# Minibinder variants against a Bacillales cytoplasmic protein

The starting design is a helical minibinder of 67 residues that sits on a largely acidic face of a cytoplasmic protein from Bacillales. All structures and outcomes here are computed, and none comes from measurement.

Target sequence: MNEIKLNSIYQQIAQTINETIPEEWSKVLMYGEIAEGTGTAFFFYYTSKSEVPIYSHDIPEIYSFNEEEYDKLWYQLLDELKLLSDEFKNNNQEQWTNLTFTLENTGKFKVDYDYEDLSDADDHERRVIWEYTRLGLLPESEYDKSILEEYLKKE

Starting design: MIIYPASEEGARELLRALEREYGDDIPAIEEGIREIAREQGSPKLERIARRLAFENIKYSWENRRRR

A model of the two together, with the target as the first chain:
């Protein structure tokens, strides 16, 4: 595994996240998911103004940020995640299916890879659980609350 | 003609219709959202549906190349 290449990819991801956030921030948690030929990504970030994190896909609405420009940065983030996945494949490494990228405004970061087979997973359920476990966010709808309750029974 | 309410439920119905037509082609689905929301005069529907598309539809690199 080429550590210089990996660090370059991590820096590209961090730079893209920073370019996407139109204000100063203190901490970011990004979820990335890669499957064969497809992927998704989103992140939440904290500012000094609130303990409630801001959802990345809300950026165009919150800041009146140009939607086309946001979409280009989102595609760029996905391309960088795909590059990371391809690096693991090209070096015959175990293929992760998703990751959590944590970034602090100091430049310190952490990547948590997860190898669970997601081919039959429910994306919505996984998102509810990820938001709770990573951010402490509680679901609002009764349906989403039942998802979290079921998850907590298994803990 | 189908009118989609500017709500999560209406946006999900719109997305289901667009997914049946375009699959996982997010750029095509985004254009469909804009067109239908424009025809209805409903920018709120557009915002909700676009957000849900990014949350629920996996991006496809193959479909991007076709563009």
């Amino acid at each position: 595994m080429n550590e210089i290449k990996l660090n370059s990819i991590y820096q590209q991801i961090a730079q893209t996240i920073n370019e996407t956030i139109p204000e100063e921030w203190s901490k970011v948690l990004m979820y990335g998911e890669i499957a064969e030929g497809t992927g998704t990504a989103f992140f939440f970030y904290y500012t000094s103004k609130s303990e409630v994190p801001i959802y990345s896909h809300d950026i165009p609405e919150i800041y009146s940020f140009n939607e086309e420009e946001y979409d280009k940065l989102w595609y760029q983030l996905l391309d960088e995640l795909k590059l990371l996945s391809d690096e693991f494949k090209n070096n015959n490494q175990e293929q992760w299916t998703n990751l959590t990228f944590t970034l602090e405004n100091t430049g310190k970061f952490k990547v948590d890879y997860d190898y669970e087979d997601l081919s039959d997973a429910d994306d919505h359920e996984r998102r509810v659980i990820w938001e709770y476990t990573r951010l402490g966010l509680l679901p609002e709808s009764e349906y989403d609350k039942s998802i979290l309750e079921e998850y907590l029974k298994k803990e | 003609m189908i009118i989609y309410p500017a709500s999560e439920e209406g946006a999900r119905e719109l997305l289901r219709a667009l997914e049946r037509e375009y699959g996982d082609d997010i750029p095509a689905i985004e254009e469909g959202i804009r067109e239908i929301a424009r025809e209805q005069g409903s920018p709120k529907l557009e915002r909700i549906a676009r957000r849900l598309a990014f949350e629920n539809i996996k991006y496809s690199w193959e479909n991007r190349r076709r563009r």

Binder helix 3 pairs R47, R50 and R51 with target E61, D71 and D58, respectively. On the same helix, F54 rests against target H57, Y70 and W74, and E55 meets target Y55 and R127. Binder K58, Y59 and W61, in the following loop and helix 4, gather around the target's G37 to T40 segment, while helix 2 lies beside target W74 and Y75. Each variant is built on, and compared with, the best design so far, called the template.

## R51Y

For R51Y, the predicted binding call is weakened relative to the template. Binder R51, in helix 3, lies against target Y55 and forms a salt bridge with D58. The variant cannot be placed reliably, so losing that charge pair is only a plausible cause. The template keeps R51.

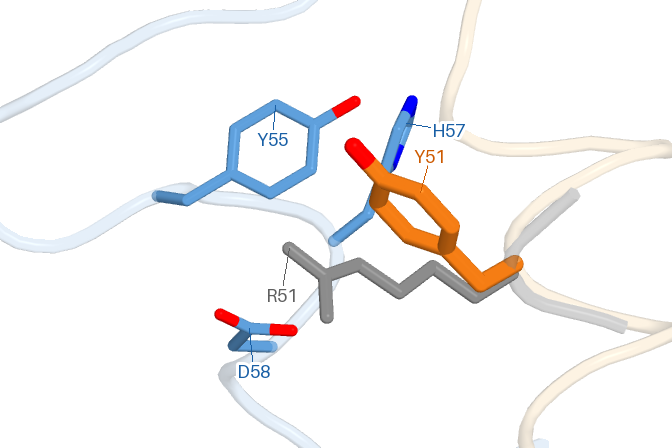
R51Y overlaid on the template's pose, with the old side chain in gray, the new one in orange and target Y55, H57 and D58 in blue. The close-ups each come from a single predicted structure, whose polar contacts are dashed; the discussion ignores those that don't recur across predictions.

## P27E/S60N

The predicted affinity of the P27E/S60N variant comes out far ahead of the template's. In binder helix 2, P27 only grazes target Y75, whereas E27 packs against it. In the loop, S60 skims target G37 and T38, whereas N60 settles onto T38. Binder R50 also gains a hydrogen bond to the backbone of target E67, and binder Y59 loses its packing with target W74.

Closer packing at either site could explain the gain, and the substitutions cannot be credited separately. This variant becomes the template.

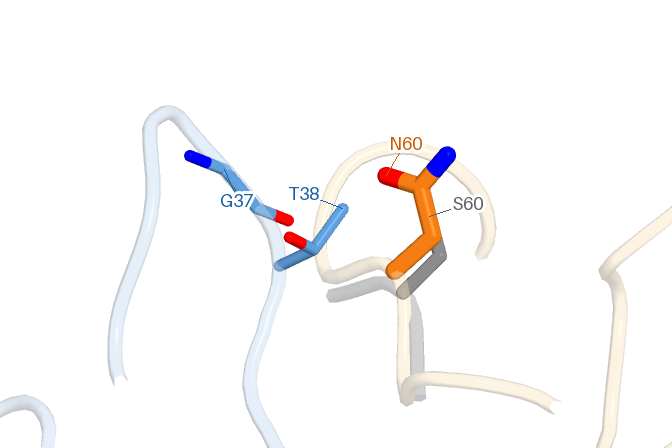
S60N beside target G37 and T38.

## R51Y/W61M

The R51Y/W61M substitutions greatly reduce predicted affinity for the target. Binder W61, in helix 4, nestles among target I34, G37, T38, G39, L78 and K82. It also hydrogen bonds to D79 and, backbone to backbone, to G37. No dependable pose emerges for the variant. Since R51Y alone costs less, replacing the broad indole ring with a narrow methionine probably adds to the loss. Neither substitution is kept.

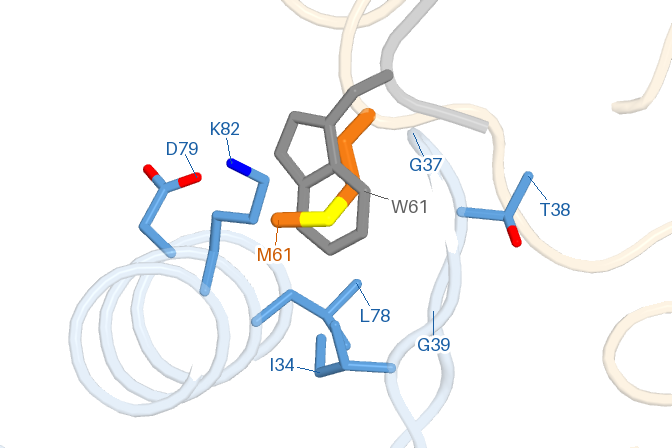
W61M among target I34, G37, T38, G39, L78, D79 and K82.

## R50Y/K58P

R50Y/K58P is annotated as strongly affinity-reducing in the prediction. Binder R50 forms a salt bridge with target D71, lies along E67 and hydrogen bonds to its backbone. Binder K58, in the loop, pairs with target E33 and D123. The variant's placement is uncertain, but both substitutions remove positive charge facing acidic residues, a likely reason for the drop. The template stands.

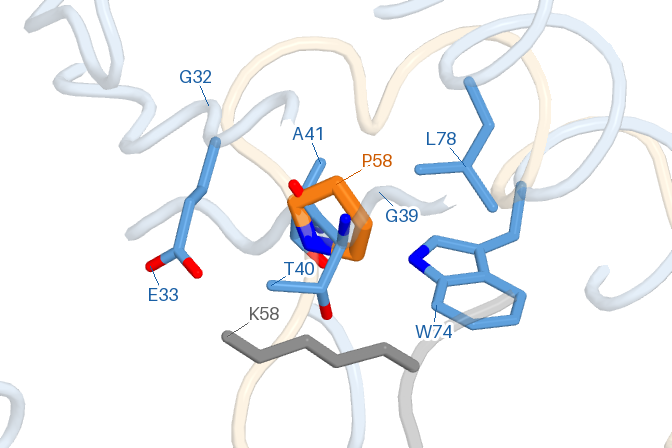
K58P overlaid on the template's pose, near target E33, G39, T40 and W74.

## K58W/W61V

For K58W/W61V, the computed binding call is greatly weakened. Tryptophan at binder position 58 cannot form lysine's salt bridges to target E33 and D123. Valine at 61 offers much less surface to target I34 and L78, and has no side-chain donor for D79. Either change could be responsible, and there is no trustworthy pose to decide between them. Both are dropped.

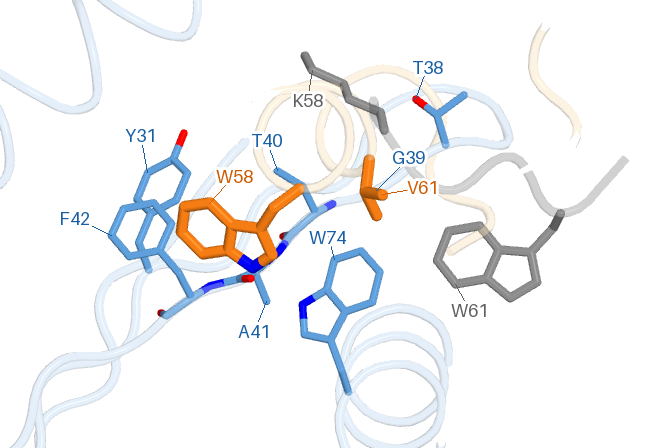
K58W and W61V overlaid on the template's pose, near target Y31, T38, G39, T40 and W74.

## K58P/R64Y

Set against the template, the modelled affinity of K58P/R64Y comes out behind. Binder P58 rests on target T38 but gives up the salt bridges to E33 and D123. In helix 4, binder R64 pairs with target D79, whereas Y64 finds no lasting partner. The hydrogen bond from binder R50 to the target E67 backbone also disappears. The new packing appears not to repay these polar losses, and the template is retained.

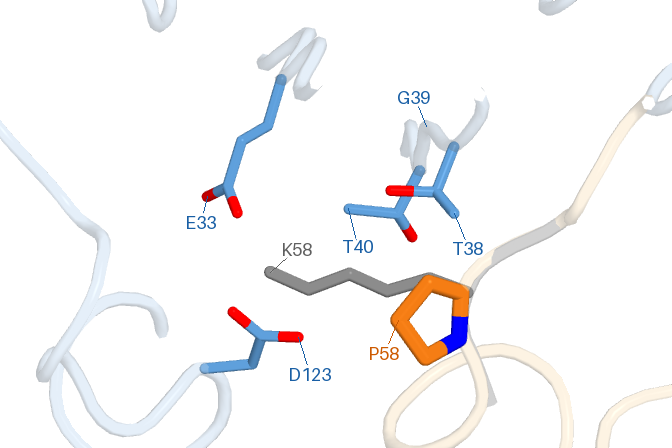
K58P with target E33, T38, G39, T40 and D123.

## N60Y

The N60Y substitution sharply reduces predicted affinity for the target. Binder N60 sits against target T38, and with tyrosine in its place the complex has no well-defined pose. An aromatic ring may be too bulky where the loop runs close to the target strand, although no clash is established. N60 stays.

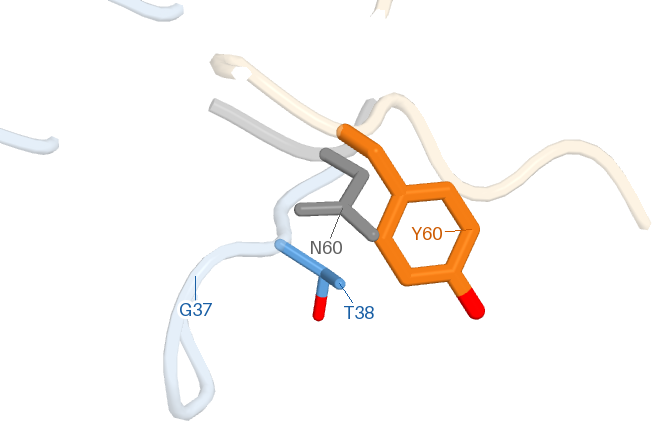
N60Y beside target G37 and T38.

## W61R

The computed annotation for W61R is strongly affinity-reducing. This variant isolates the binder tryptophan that spans target I34, the G37 to G39 segment, L78 and K82. Arginine might in principle pair with target D79, but no reliable pose supports that. As the variants with methionine and valine also fare poorly, the site seems to need a large, flat ring. W61 stays.

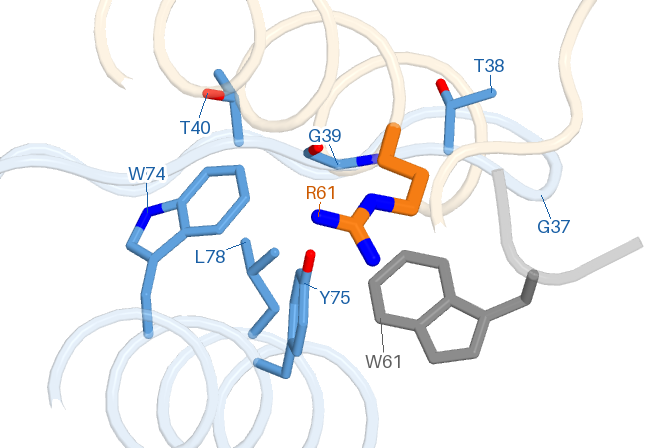
W61R overlaid on the template's pose, near target G37, T38, G39, Y75 and L78.

## I26V/F54R

For I26V/F54R, the predicted binding call is improved. In binder helix 3, F54 lies against target H57, Y70, D71 and W74. R54 keeps the packing with H57, Y70 and W74 and adds salt bridges to E67 and D71. In helix 2, the shorter V26 leaves target W74 and only brushes Y75. Binder E46 no longer sits close to the like-charged target E67, and binder R50 loses its hydrogen bond to that residue's backbone.

Arginine plausibly suits an aromatic patch with an acidic rim, though its effect is not separated from that of I26V. Both substitutions enter the template.

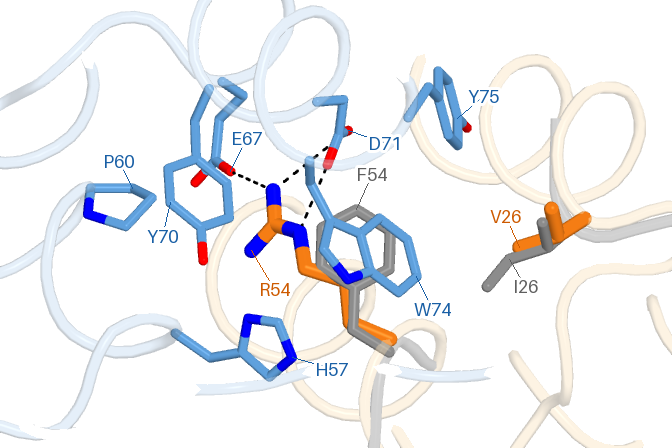
I26V and F54R with target H57, E67, Y70, D71, W74 and Y75.

## K58P/Y59F

The computed affinity of K58P/Y59F falls behind the template's. Binder K58 pairs with target E33 and D123 and leans on T40, while P58 makes only glancing contact with T38, G39 and D123. Binder F59 preserves tyrosine's backbone hydrogen bond to target G39 and its packing with Y75 and L78. The contacts therefore suggest position 58 as the source of the loss, without proving it. Neither substitution is carried forward.

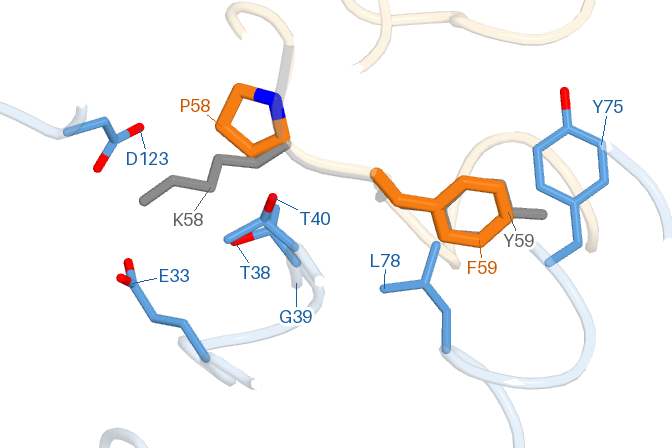
K58P and Y59F with target E33, G39, T40, Y75, L78 and D123.

## E27F/E30K

The E27F/E30K substitutions are roughly neutral with respect to predicted affinity. In binder helix 2, F27 rests on target Y75 as E27 does. K30 keeps the hydrogen bond to Y75 and replaces a like-charge approach to target D71 with salt bridges to E68 and D71.

Meanwhile, the salt bridge between binder R47 and target E67 gives way to one from binder R50, and R47 loses its hydrogen bond to the target P60 backbone. Gains and losses may cancel, but the contacts do not settle this. The template is unchanged.

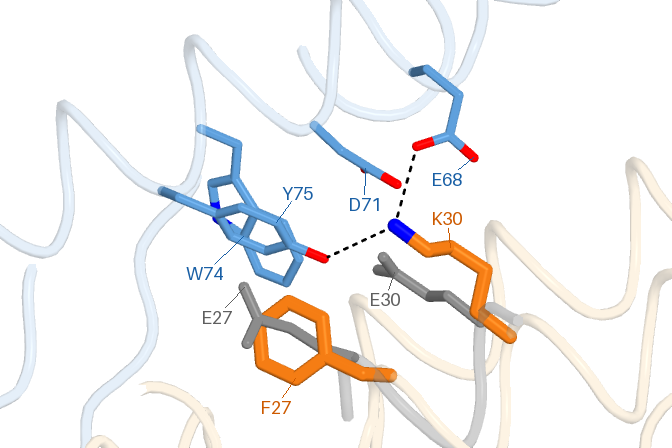
E27F and E30K with target E68, D71, W74 and Y75.

## K58N

K58N is annotated as strongly affinity-reducing in the model. Binder N58 lies against target G39, without lysine's salt bridges to E33 and D123 or its packing with T40. Binder R47 also loses its bonds to target P60 and E67. This single substitution supports the inference that position 58 needs a long, positively charged side chain. K58 stays.

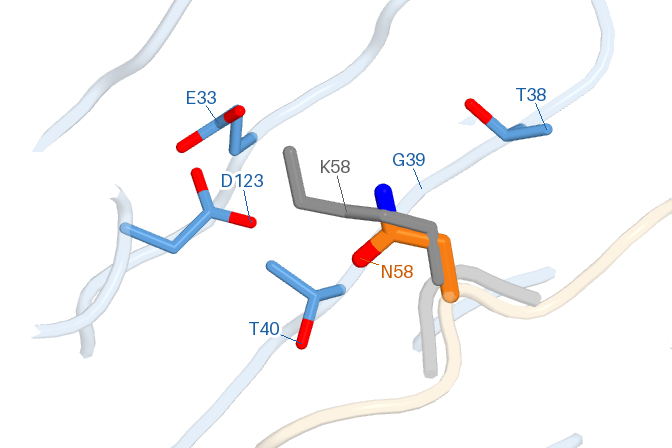
K58N with target E33, T38, G39, T40 and D123.

## R50L/N60F

For R50L/N60F, the modelled binding call is greatly weakened. Leucine cannot reproduce binder R50's salt bridge to target D71, and phenylalanine puts a ring where binder N60 meets target T38. The variant has no reliable placement. The result echoes N60Y, so bulk at position 60 could be enough to explain it, leaving the cost of R50L unknown. Both are dropped.

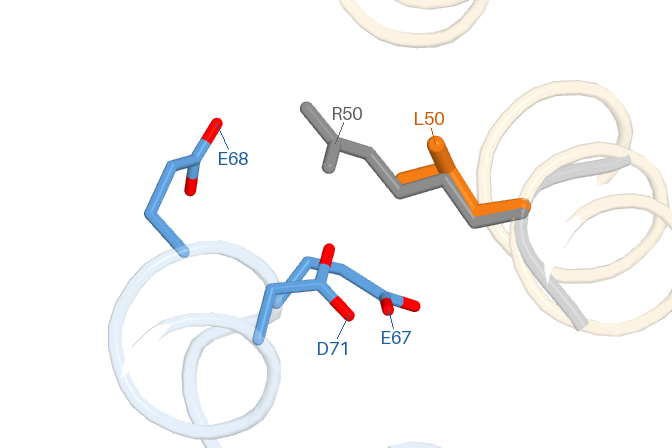
R50L overlaid on the template's pose, near target E67, E68 and D71.

## S7T/E62K

The predicted affinity of S7T/E62K comes out about even with the template's. Binder position 7, in a loop, makes no persistent target contact as either serine or threonine. In helix 4, E62 just reaches target G37, and K62 has no stable contact. Both positions appear peripheral, and a new hydrogen bond from binder R47 to the target F65 backbone brings no evident benefit. The template stands.

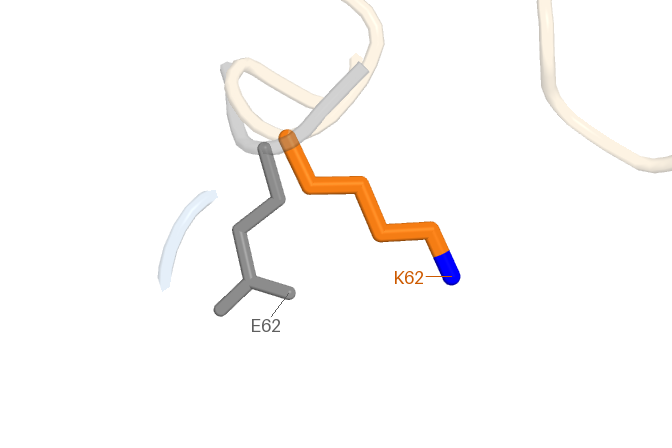
E62K, with no target residue near enough to be drawn.

## R47K/R54E

The R47K/R54E substitutions greatly reduce computed affinity for the target. Binder R47 engages the backbone of target P60, lies against E61 and pairs with E67, while K47 holds none of these. Binder E54 still touches target H57 and hydrogen bonds to Y55, but loses Y70, W74 and the salt bridges to E67 and D71.

The binder shifts as a whole: its E27 and E30 lose target Y75, its R50 pairs with target E61, and its E8 comes near the like-charged target D144. Repulsion at position 54 and shorter reach at 47 may both contribute. Neither substitution is kept.

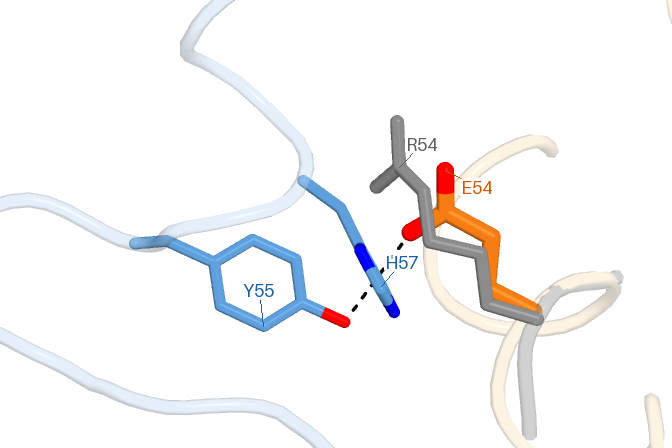
R54E near target Y55 and H57, with the template overlaid on the variant's pose.

## E30M

The predicted annotation for E30M is affinity-enhancing. In binder helix 2, E30 hydrogen bonds to target Y75 but holds a negative charge close to D71. M30 gives up that bond and packs against D71 instead, while binder E46 and R47 gain packing with target E67. Relief of repulsion probably helps, but E27F/E30K also relieves it without a net gain, so packing may matter too. E30M joins the template.

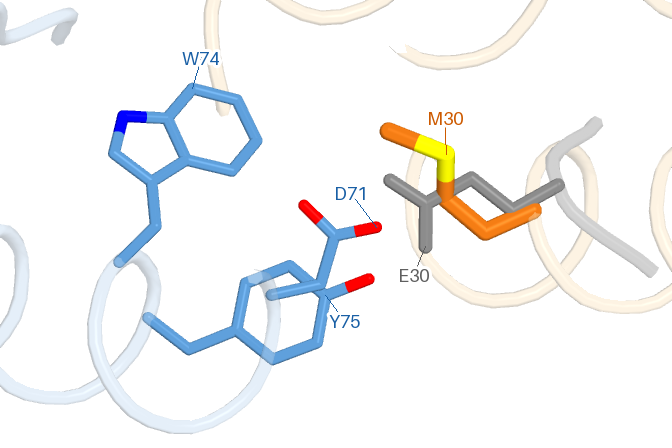
E30M with target D71, W74 and Y75.

## Y59F

For Y59F, the predicted binding call is essentially unchanged. In the binder loop, F59 retains the backbone hydrogen bond to target G39 and the packing with Y75 and L78, suggesting that the hydroxyl is dispensable. Elsewhere, binder V26 gains contact with target W74, and binder R47 loses its salt bridge to target E67. The template keeps Y59.

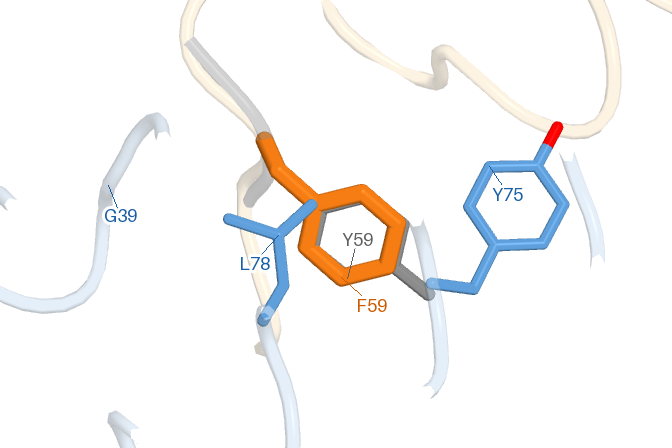
Y59F with target G39, Y75 and L78.

## Final design: I26V/P27E/E30M/F54R/S60N

The best design of the series combines P27E/S60N, I26V/F54R and E30M. Its predicted binding is far better than that of the starting design, and its interface is modelled with confidence.

Final sequence: MIIYPASEEGARELLRALEREYGDDVEAIMEGIREIAREQGSPKLERIARRLARENIKYNWENRRRR

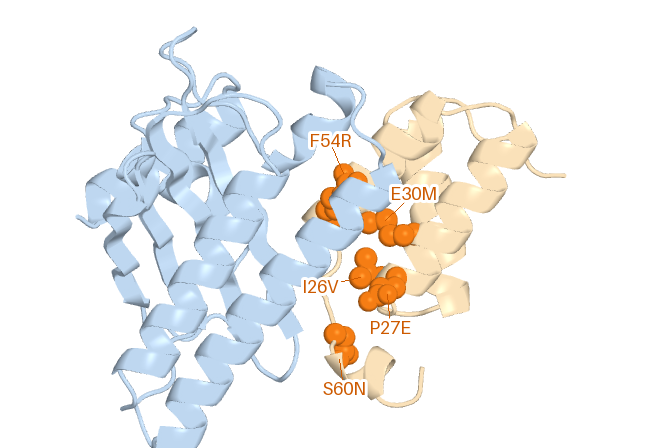
The whole final complex, with the target in pale blue, the binder in pale orange and the side chains that differ from the start as orange spheres.

## What this target wants from a binder

The predictions favor a binder anchored along the target's G37 to T40 segment. Single substitutions give the clearest support to tryptophan at binder position 61, lysine at 58 reaching target E33 and D123, and compact asparagine at 60. Position 59 accepts either tyrosine or phenylalanine.

Along the target's helices, the favored design has arginine at binder position 54, where it combines packing on aromatic rings with salt bridges. It also keeps arginines at 47, 50 and 64 facing acidic residues, and a side chain at 27 that reaches target Y75, although the evidence for all of these comes from paired substitutions. At binder position 30, uncharged methionine is preferred to glutamate.

The predictions argue against removing the charge at binder position 58, placing aromatic rings at 60, replacing W61, or pointing acidic side chains at target D71. Tyrosine at binder position 51 is also disfavored in the starting design, though R51 is not among the final contacts. Extra positive charge is not enough in itself, since the variants carrying K30 or K62 show no clear predicted gain.